Designing a nanobody against a BrnT family toxin

An arginine stands on a helix near the end of the target, a BrnT family toxin from Pseudomonadota, offering a binder both a positive charge and a long side chain to lie against. The site runs from this helical patch across neighbouring strands and into a loop.

The target sequence: MEIEFDSDKRDKTLTERGMDFARAGEVFAGRHFTAEDTREDYSEPRHITVGKLDGRMVVMVWTPRGEARRIISMRKANEREQARYAHRLD

The starting nanobody: ELQLVESGGGLVQAGGSLTVSCAASGFTFDTYAIGWSRQAPGKERELVAYINLFDSIKYEDTVKGRFTISRDNAKNTLYLQMNSLKPEDTAMYYCARETEGSKSFEYWGQGTQVTVSG

Here is the predicted structure of the unmutated complex.
Amino acid sequence: MEIEFDSDKRDKTLTERGMDFARAGEVFAGRHFTAEDTREDYSEPRHITVGKLDGRMVVMVWTPRGEARRIISMRKANEREQARYAHRLD
Amino acid sequence: ELQLVESGGGLVQAGGSLTVSCAASGFTFDTYAIGWSRQAPGKERELVAYINLFDSIKYEDTVKGRFTISRDNAKNTLYLQMNSLKPEDTAMYYCARETEGSKSFEYWGQGTQVTVSG
Repeated sequence: MEIEFDSDKRDKTLTERGMDFARAGEVFAGRHFTAEDTREDYSEPRHITVGKLDGRMVVMVWTPRGEARRIISMRKANEREQARYAHRLD
Repeated sequence: ELQLVESGGGLVQAGGSLTVSCAASGFTFDTYAIGWSRQAPGKERELVAYINLFDSIKYEDTVKGRFTISRDNAKNTLYLQMNSLKPEDTAMYYCARETEGSKSFEYWGQGTQVTVSG
């Protein structure tokens, strides 16, 4: 699986949140689940993936690019999300 | 144990309205995509509508504007409100939950029959 992203946004997210888009492949390789985000009329499909990075629950938004996945955002799950979704990642 | 129990089907005239319900148990209801599929005699089962755990909703094109999916997380209940019913909506309606880690849906109940006459 190829991972793509905007370099400036990757750098900003890494600096501000400690989350590296380049490590998204590790999240997809572990226990995770994905759902489409159709709440807005986006110009392209959007997906939300909940998984783990370094043992911590993370939330990623991405869109398909052929065989690659383009990472739009990545953040740590908040306490409510962690409590709510932990059973999906066991 | 996971259970999905459909109810509320019946006979209705074309142009009429009907709401079907799905009572869910045995899983954390609001952390999965859940939806409705239908199967007419001699046809394959088709997904009609679903709502995912992030409240994104999707409808099959032929029901958009006529059908409304909703859920009551406090009651673990999924609803499908069907308006402007047509004879081609006649089918057995099944509640379905997404499978773990994939985008496919499971069928766990016996369904509820909706018959549209006229």

Every structure here is computed, and each effect on binding is judged from a modelled interface rather than measured. Residues are numbered sequentially along each chain, not by an antibody scheme.

The arginine is R88, and at the start it forms salt bridges with E98 and E100 in CDR3, the binder's third binding loop. CDR1 lies against target R84, Y85, H87 and R88. CDR2 covers the target's strand residues F33, A35, E36 and I48, and also reaches Y85 and the loop residue T38. Each step makes a mutation in the best design so far, called the current lead.

1. Could S56Q, in CDR2, weaken the interaction with the target? Yes, it is predicted to weaken it greatly. The serine rests against target T38 and hydrogen bonds to its backbone, whereas the glutamine version cannot be placed reliably on the target. A side chain this close to the target's main chain probably has to be short, and S56 stays.

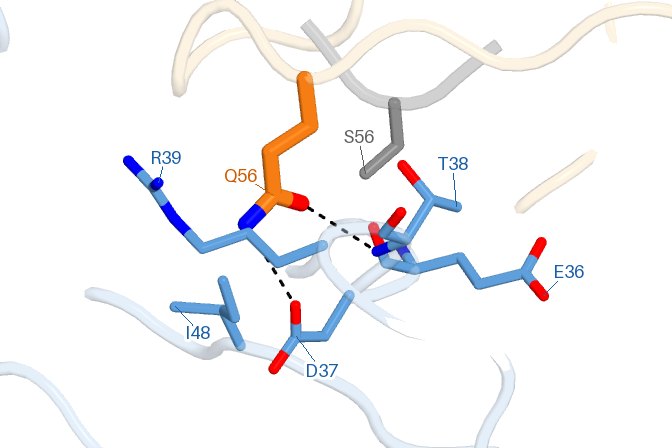
S56Q near target E36, D37, T38, R39 and I48, with the old side chain in gray, the new one in orange and the target's residues in blue. The close-ups each come from a single predicted structure, whose polar contacts are dashed; the description keeps to bonds found in a majority of the models.

2. Does K103S, in CDR3, improve binding to the target? No, it makes predicted binding worse. The lysine only grazes target H47, yet with serine there the binder's position becomes uncertain. So faint a contact does not explain the loss. The current lead keeps K103.

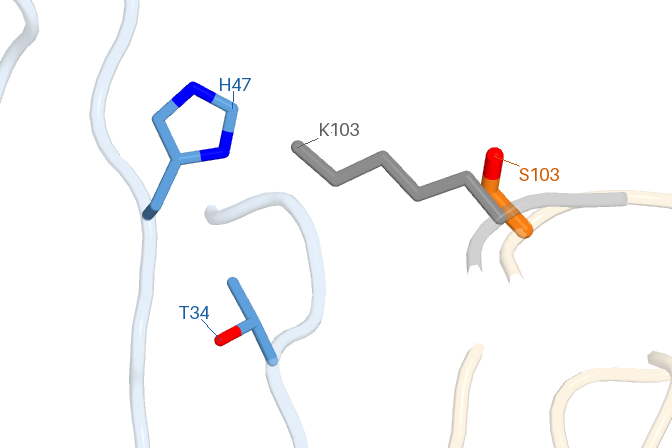
K103S, shown with target T34 and H47.

3. What is the binding outcome of D30E, in CDR1? A large predicted reduction. The aspartate lies against target R84 and forms a salt bridge with it. Glutamate has the same charge, but no dependable arrangement of the complex emerges. Its extra carbon may carry the charge past the spot where it pairs well, and D30 is retained.

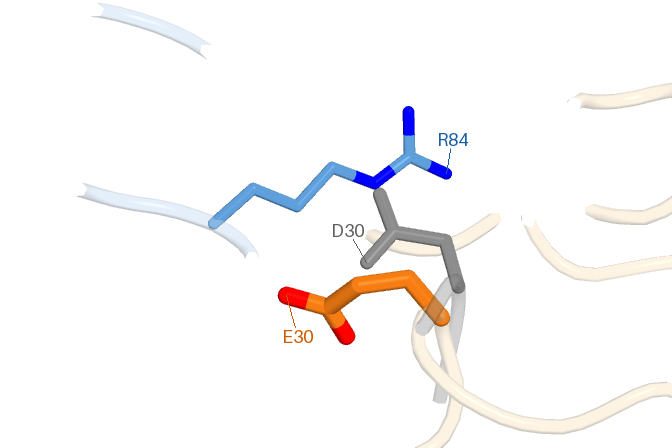
D30E beside target R84.

4. If N52K were adopted in CDR2, would it be worth keeping? No, modelled binding declines steeply with it. The asparagine sits against target A35 and hydrogen bonds to the backbone of E36. With lysine, the binder finds no convincing fit, plausibly because a long, charged chain cannot reproduce a compact amide's bond to the strand. N52 remains.

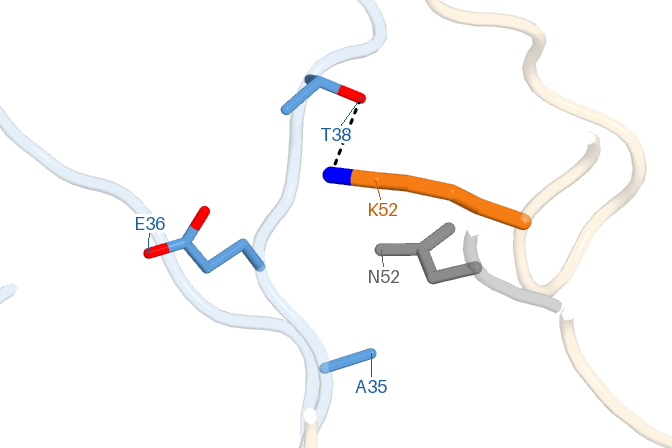
N52K with target A35, E36 and T38.

5. How does predicted affinity change with G101S, in CDR3? It rises sharply. Neither glycine nor serine holds a steady contact with the target, but the neighbours on both sides gain one: binder E100 makes a backbone hydrogen bond with target R88, and binder S102 settles against target F33. Serine is less flexible than glycine, so it may hold the loop in a shape that suits the site. G101S joins the current lead.

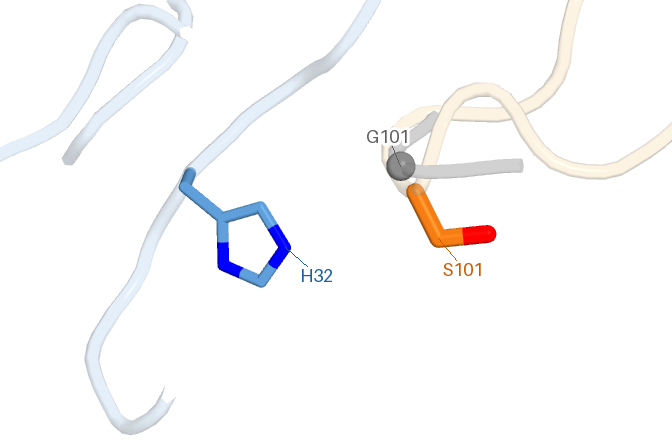
G101S near target H32.

6. Could T31H, in CDR1, weaken the interaction? Yes, it is expected to weaken it severely. The threonine touches target R84, Y85 and H87, hydrogen bonds to H87 and makes a backbone hydrogen bond with R88. Histidine keeps the R88 bond and adds one to the backbone of R84, but gives up Y85 and the bond to H87. Nearby, binder T28 leaves target H87, binder Y32 leaves R88, and binder D30 loses its salt bridge. The ring seems to displace CDR1, a cost that new contacts from binder L53 and F54 do not repay. The mutation is dropped.

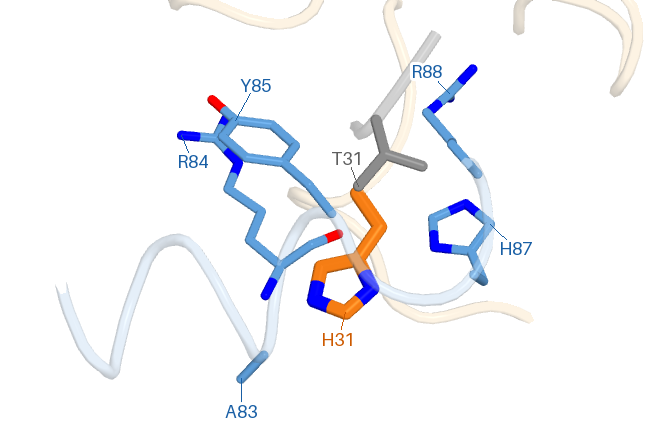
T31H among target A83, R84, Y85, H87 and R88.

7. Does S56N improve binding? No, it makes computed binding much worse. In the current lead, this CDR2 serine hydrogen bonds to the target backbone at E36 and T38, and to the T38 side chain. Asparagine touches target D37, T38 and R39 but makes none of those bonds, although binder S102 gains one to R88. Taken with S56Q, this suggests that a small hydroxyl fits where a larger amide cannot. The serine stays.

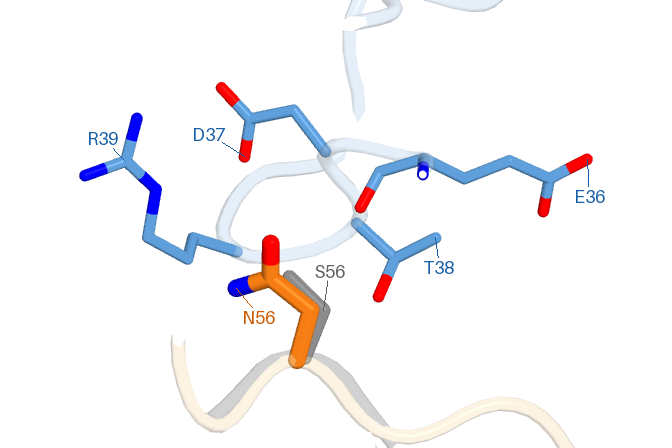
S56N alongside target E36, D37, T38 and R39.

8. What is the binding outcome of L53P, in CDR2? No meaningful shift is predicted. Leucine leans on target F33 and Y85, while proline keeps Y85 and adds a backbone hydrogen bond with R84. Elsewhere, binder S102 trades its contact with F33 for a hydrogen bond to R88, binder K58 loses its salt bridge with target E36, and binder R71 comes near the likewise positive R84. Gains and losses appear to cancel, and the current lead keeps L53.

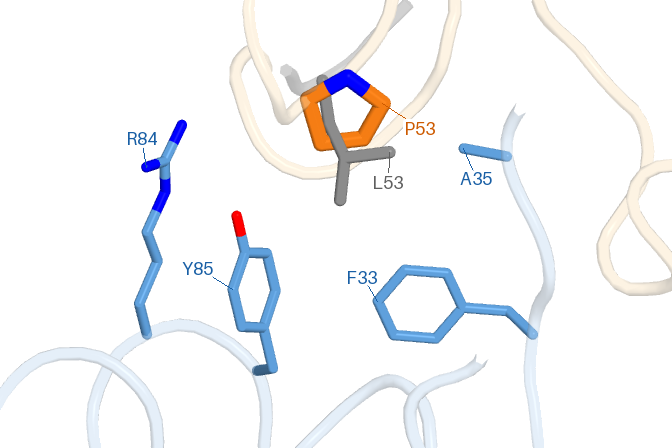
L53P with target F33, A35, R84 and Y85.

9. If T31I were adopted, would it be worth keeping? Yes, predicted binding improves with it. Isoleucine gives up threonine's contacts with target H87 and lies against R84, Y85 and now R88, preserving the backbone hydrogen bond with R88. Binder T99 gains its own backbone bond with that arginine, and binder E100 closes against it. Binder T28 parts from H87, and binder Y50 loses a hydrogen bond to target E36. A hydrocarbon side chain probably suits the tyrosine ring and the arginines' carbon stems well enough to outweigh these losses. T31I is carried forward with G101S.

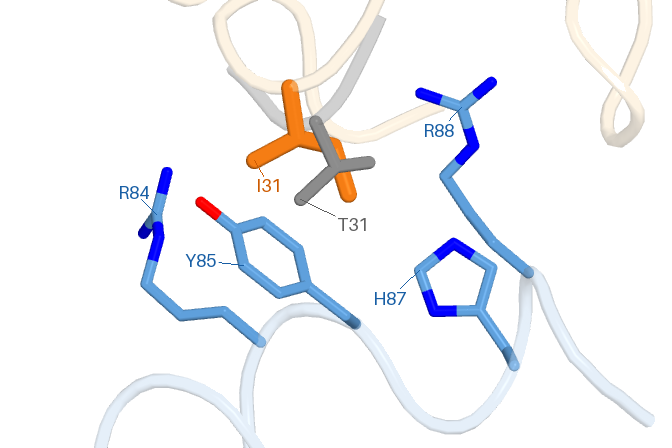
T31I beside target R84, Y85, H87 and R88.

10. What happens to predicted affinity with I31L? It holds steady. Leucine meets the same target residues, R84, Y85 and R88, and keeps the backbone bond with R88, while binder D30 adds a backbone hydrogen bond with R84. At this size, the branching of the nonpolar side chain seems to matter little. With no clear gain, I31 remains.

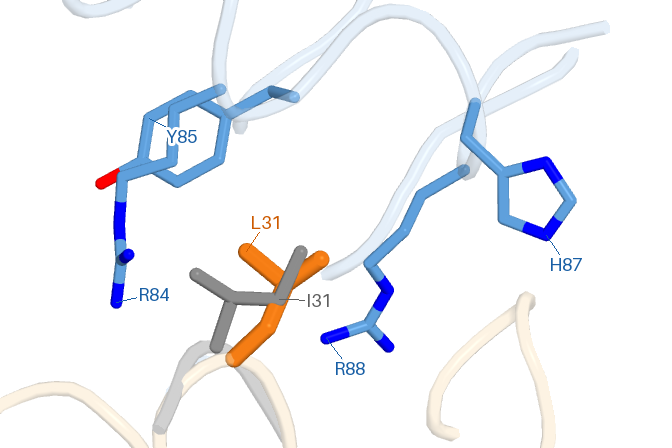
I31L beside target R84, Y85, H87 and R88.

11. Could S102D, in CDR3, weaken the interaction? Yes, a large weakening is predicted. The serine rests on target F33 and hydrogen bonds to the backbone of T34, whereas aspartate only brushes F33, T34 and R88. Binder T99 and E100 also lose their backbone bonds with R88, and E100 no longer lies against it. Another acid near an arginine may look attractive, but aspartate cannot donate a hydrogen bond as serine does, and its charge may unsettle an already acidic loop. S102 is kept.

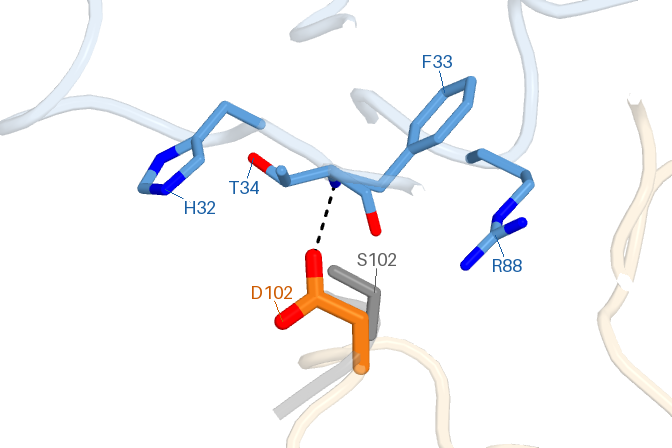
S102D with target H32, F33, T34 and R88.

12. Does S101K, in the same loop, improve binding? No, modelled binding becomes far worse. The serine only skims target H32 and F33, but lysine reaches target R31 and puts two positive charges together. Binder E100 stops lying against R88, and binder S102 comes off F33. Repulsion probably shifts CDR3, outweighing new hydrogen bonds from binder Y50 to target E36 and from S102 to R88. S101 stays.

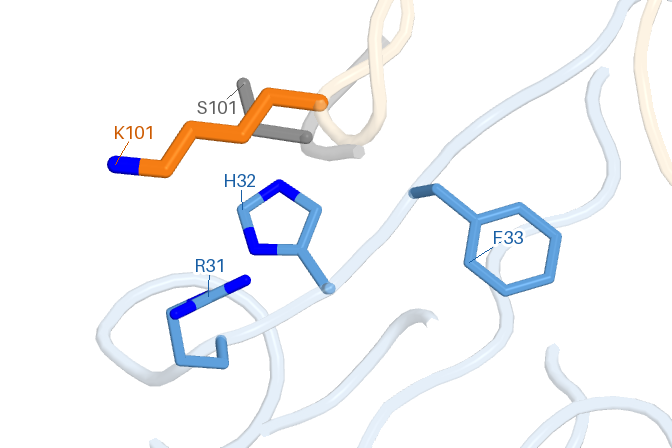
S101K near target R31, H32 and F33.

13. What is the binding outcome of I31F, in CDR1? A steep fall is expected. Isoleucine nestles among target R84, Y85 and R88, but phenylalanine leaves the binder without a trustworthy placement. Since histidine also fares badly here, the likely limit is shape: a rigid ring seems not to fit, even a nonpolar one. The current lead keeps I31.

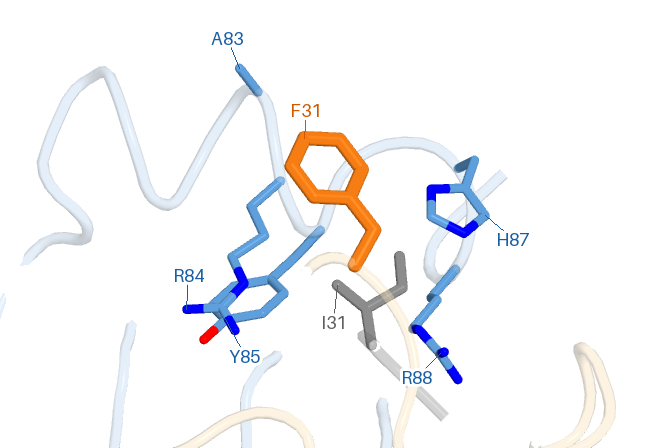
I31F among target A83, R84, Y85, H87 and R88.

14. If N52T were adopted in CDR2, would it earn its place? No, predicted binding declines with it. Threonine still touches target A35, but asparagine's hydrogen bond to the backbone of E36 is gone. Threonine may be too short to make that bond, just as lysine may be too long. N52 is retained.

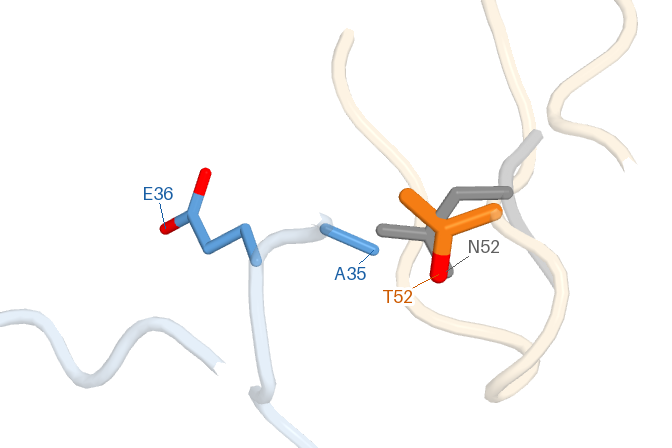
N52T with target A35 and E36.

15. How does predicted affinity respond to E100Y, in CDR3? It falls. Glutamate lies along target R88, pairs with its charge and makes a backbone hydrogen bond with it. Tyrosine preserves only the backbone bond. An aromatic ring can stack on an arginine, but none of that appears here, so the lost salt bridge and packing probably account for the decline. E100 stays.

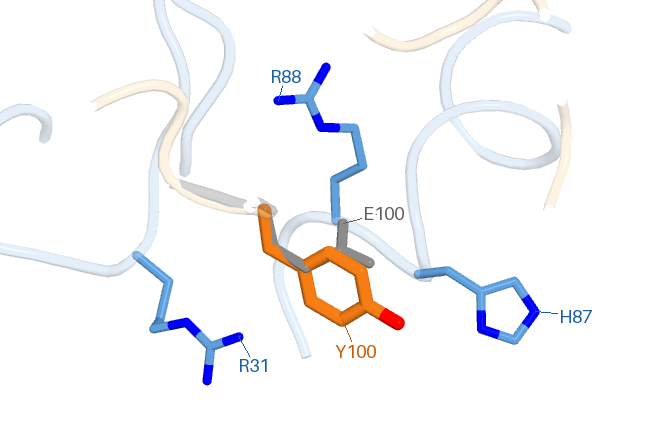
E100Y with target R31, H87 and R88.

16. Could T99N, in CDR3, weaken the interaction? Yes, it is predicted to weaken it drastically. The threonine makes a backbone hydrogen bond with target R88, and with asparagine it is unclear how the binder sits at all. A backbone contact alone does not explain why the side chain matters, though threonine's branching may help shape the loop. T99 is kept.

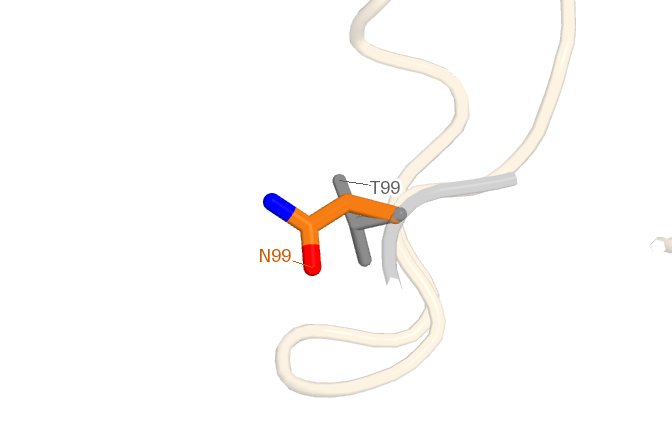
T99N laid onto the earlier design's pose, with no target residue close enough to be drawn.

The best design overall carries G101S and T31I. It is predicted to bind far better than the starting nanobody, and its interface is modelled with confidence.

Its sequence: ELQLVESGGGLVQAGGSLTVSCAASGFTFDIYAIGWSRQAPGKERELVAYINLFDSIKYEDTVKGRFTISRDNAKNTLYLQMNSLKPEDTAMYYCARETESSKSFEYWGQGTQVTVSG

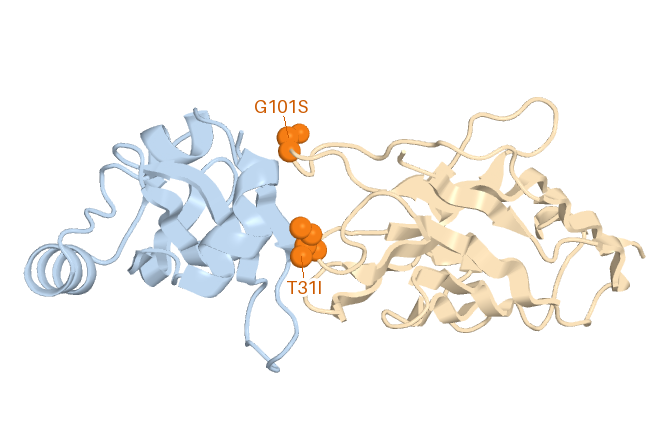
The whole final complex, with the target in pale blue, the binder in pale orange and the side chains changed by T31I and G101S as orange spheres.

What, then, does this target want from a binder? The predictions favor surrounding target R88, with salt bridges from binder E98 and E100, packing from I31, Y32 and E100, and backbone hydrogen bonds from I31, T99 and E100. Along the same helical patch, they favor aspartate at binder position 30 to pair with target R84, and a medium-sized aliphatic side chain, isoleucine or leucine, at position 31.

Along the target's strand and adjoining loop, the predictions favor small polar side chains that bond to its backbone: asparagine at binder position 52 and serine at 56 and 102. Serine at 101 appears to help indirectly, through the shape of CDR3. Leucine or proline at binder position 53 can cover target Y85. Binder F54 lies over target A35, R39 and I48, and binder K58 pairs with target E36, though no step tests either position.

The predictions disfavor rings at binder position 31, a positive charge at 101 near target R31, an acid at 102, and trading the acid at 100 for tyrosine. They also favor keeping binder T99 and K103, despite their modest contacts. Even mild-looking swaps such as D30E and S56N carry large predicted costs, which suggests that this site is as particular about a side chain's reach as about its chemistry.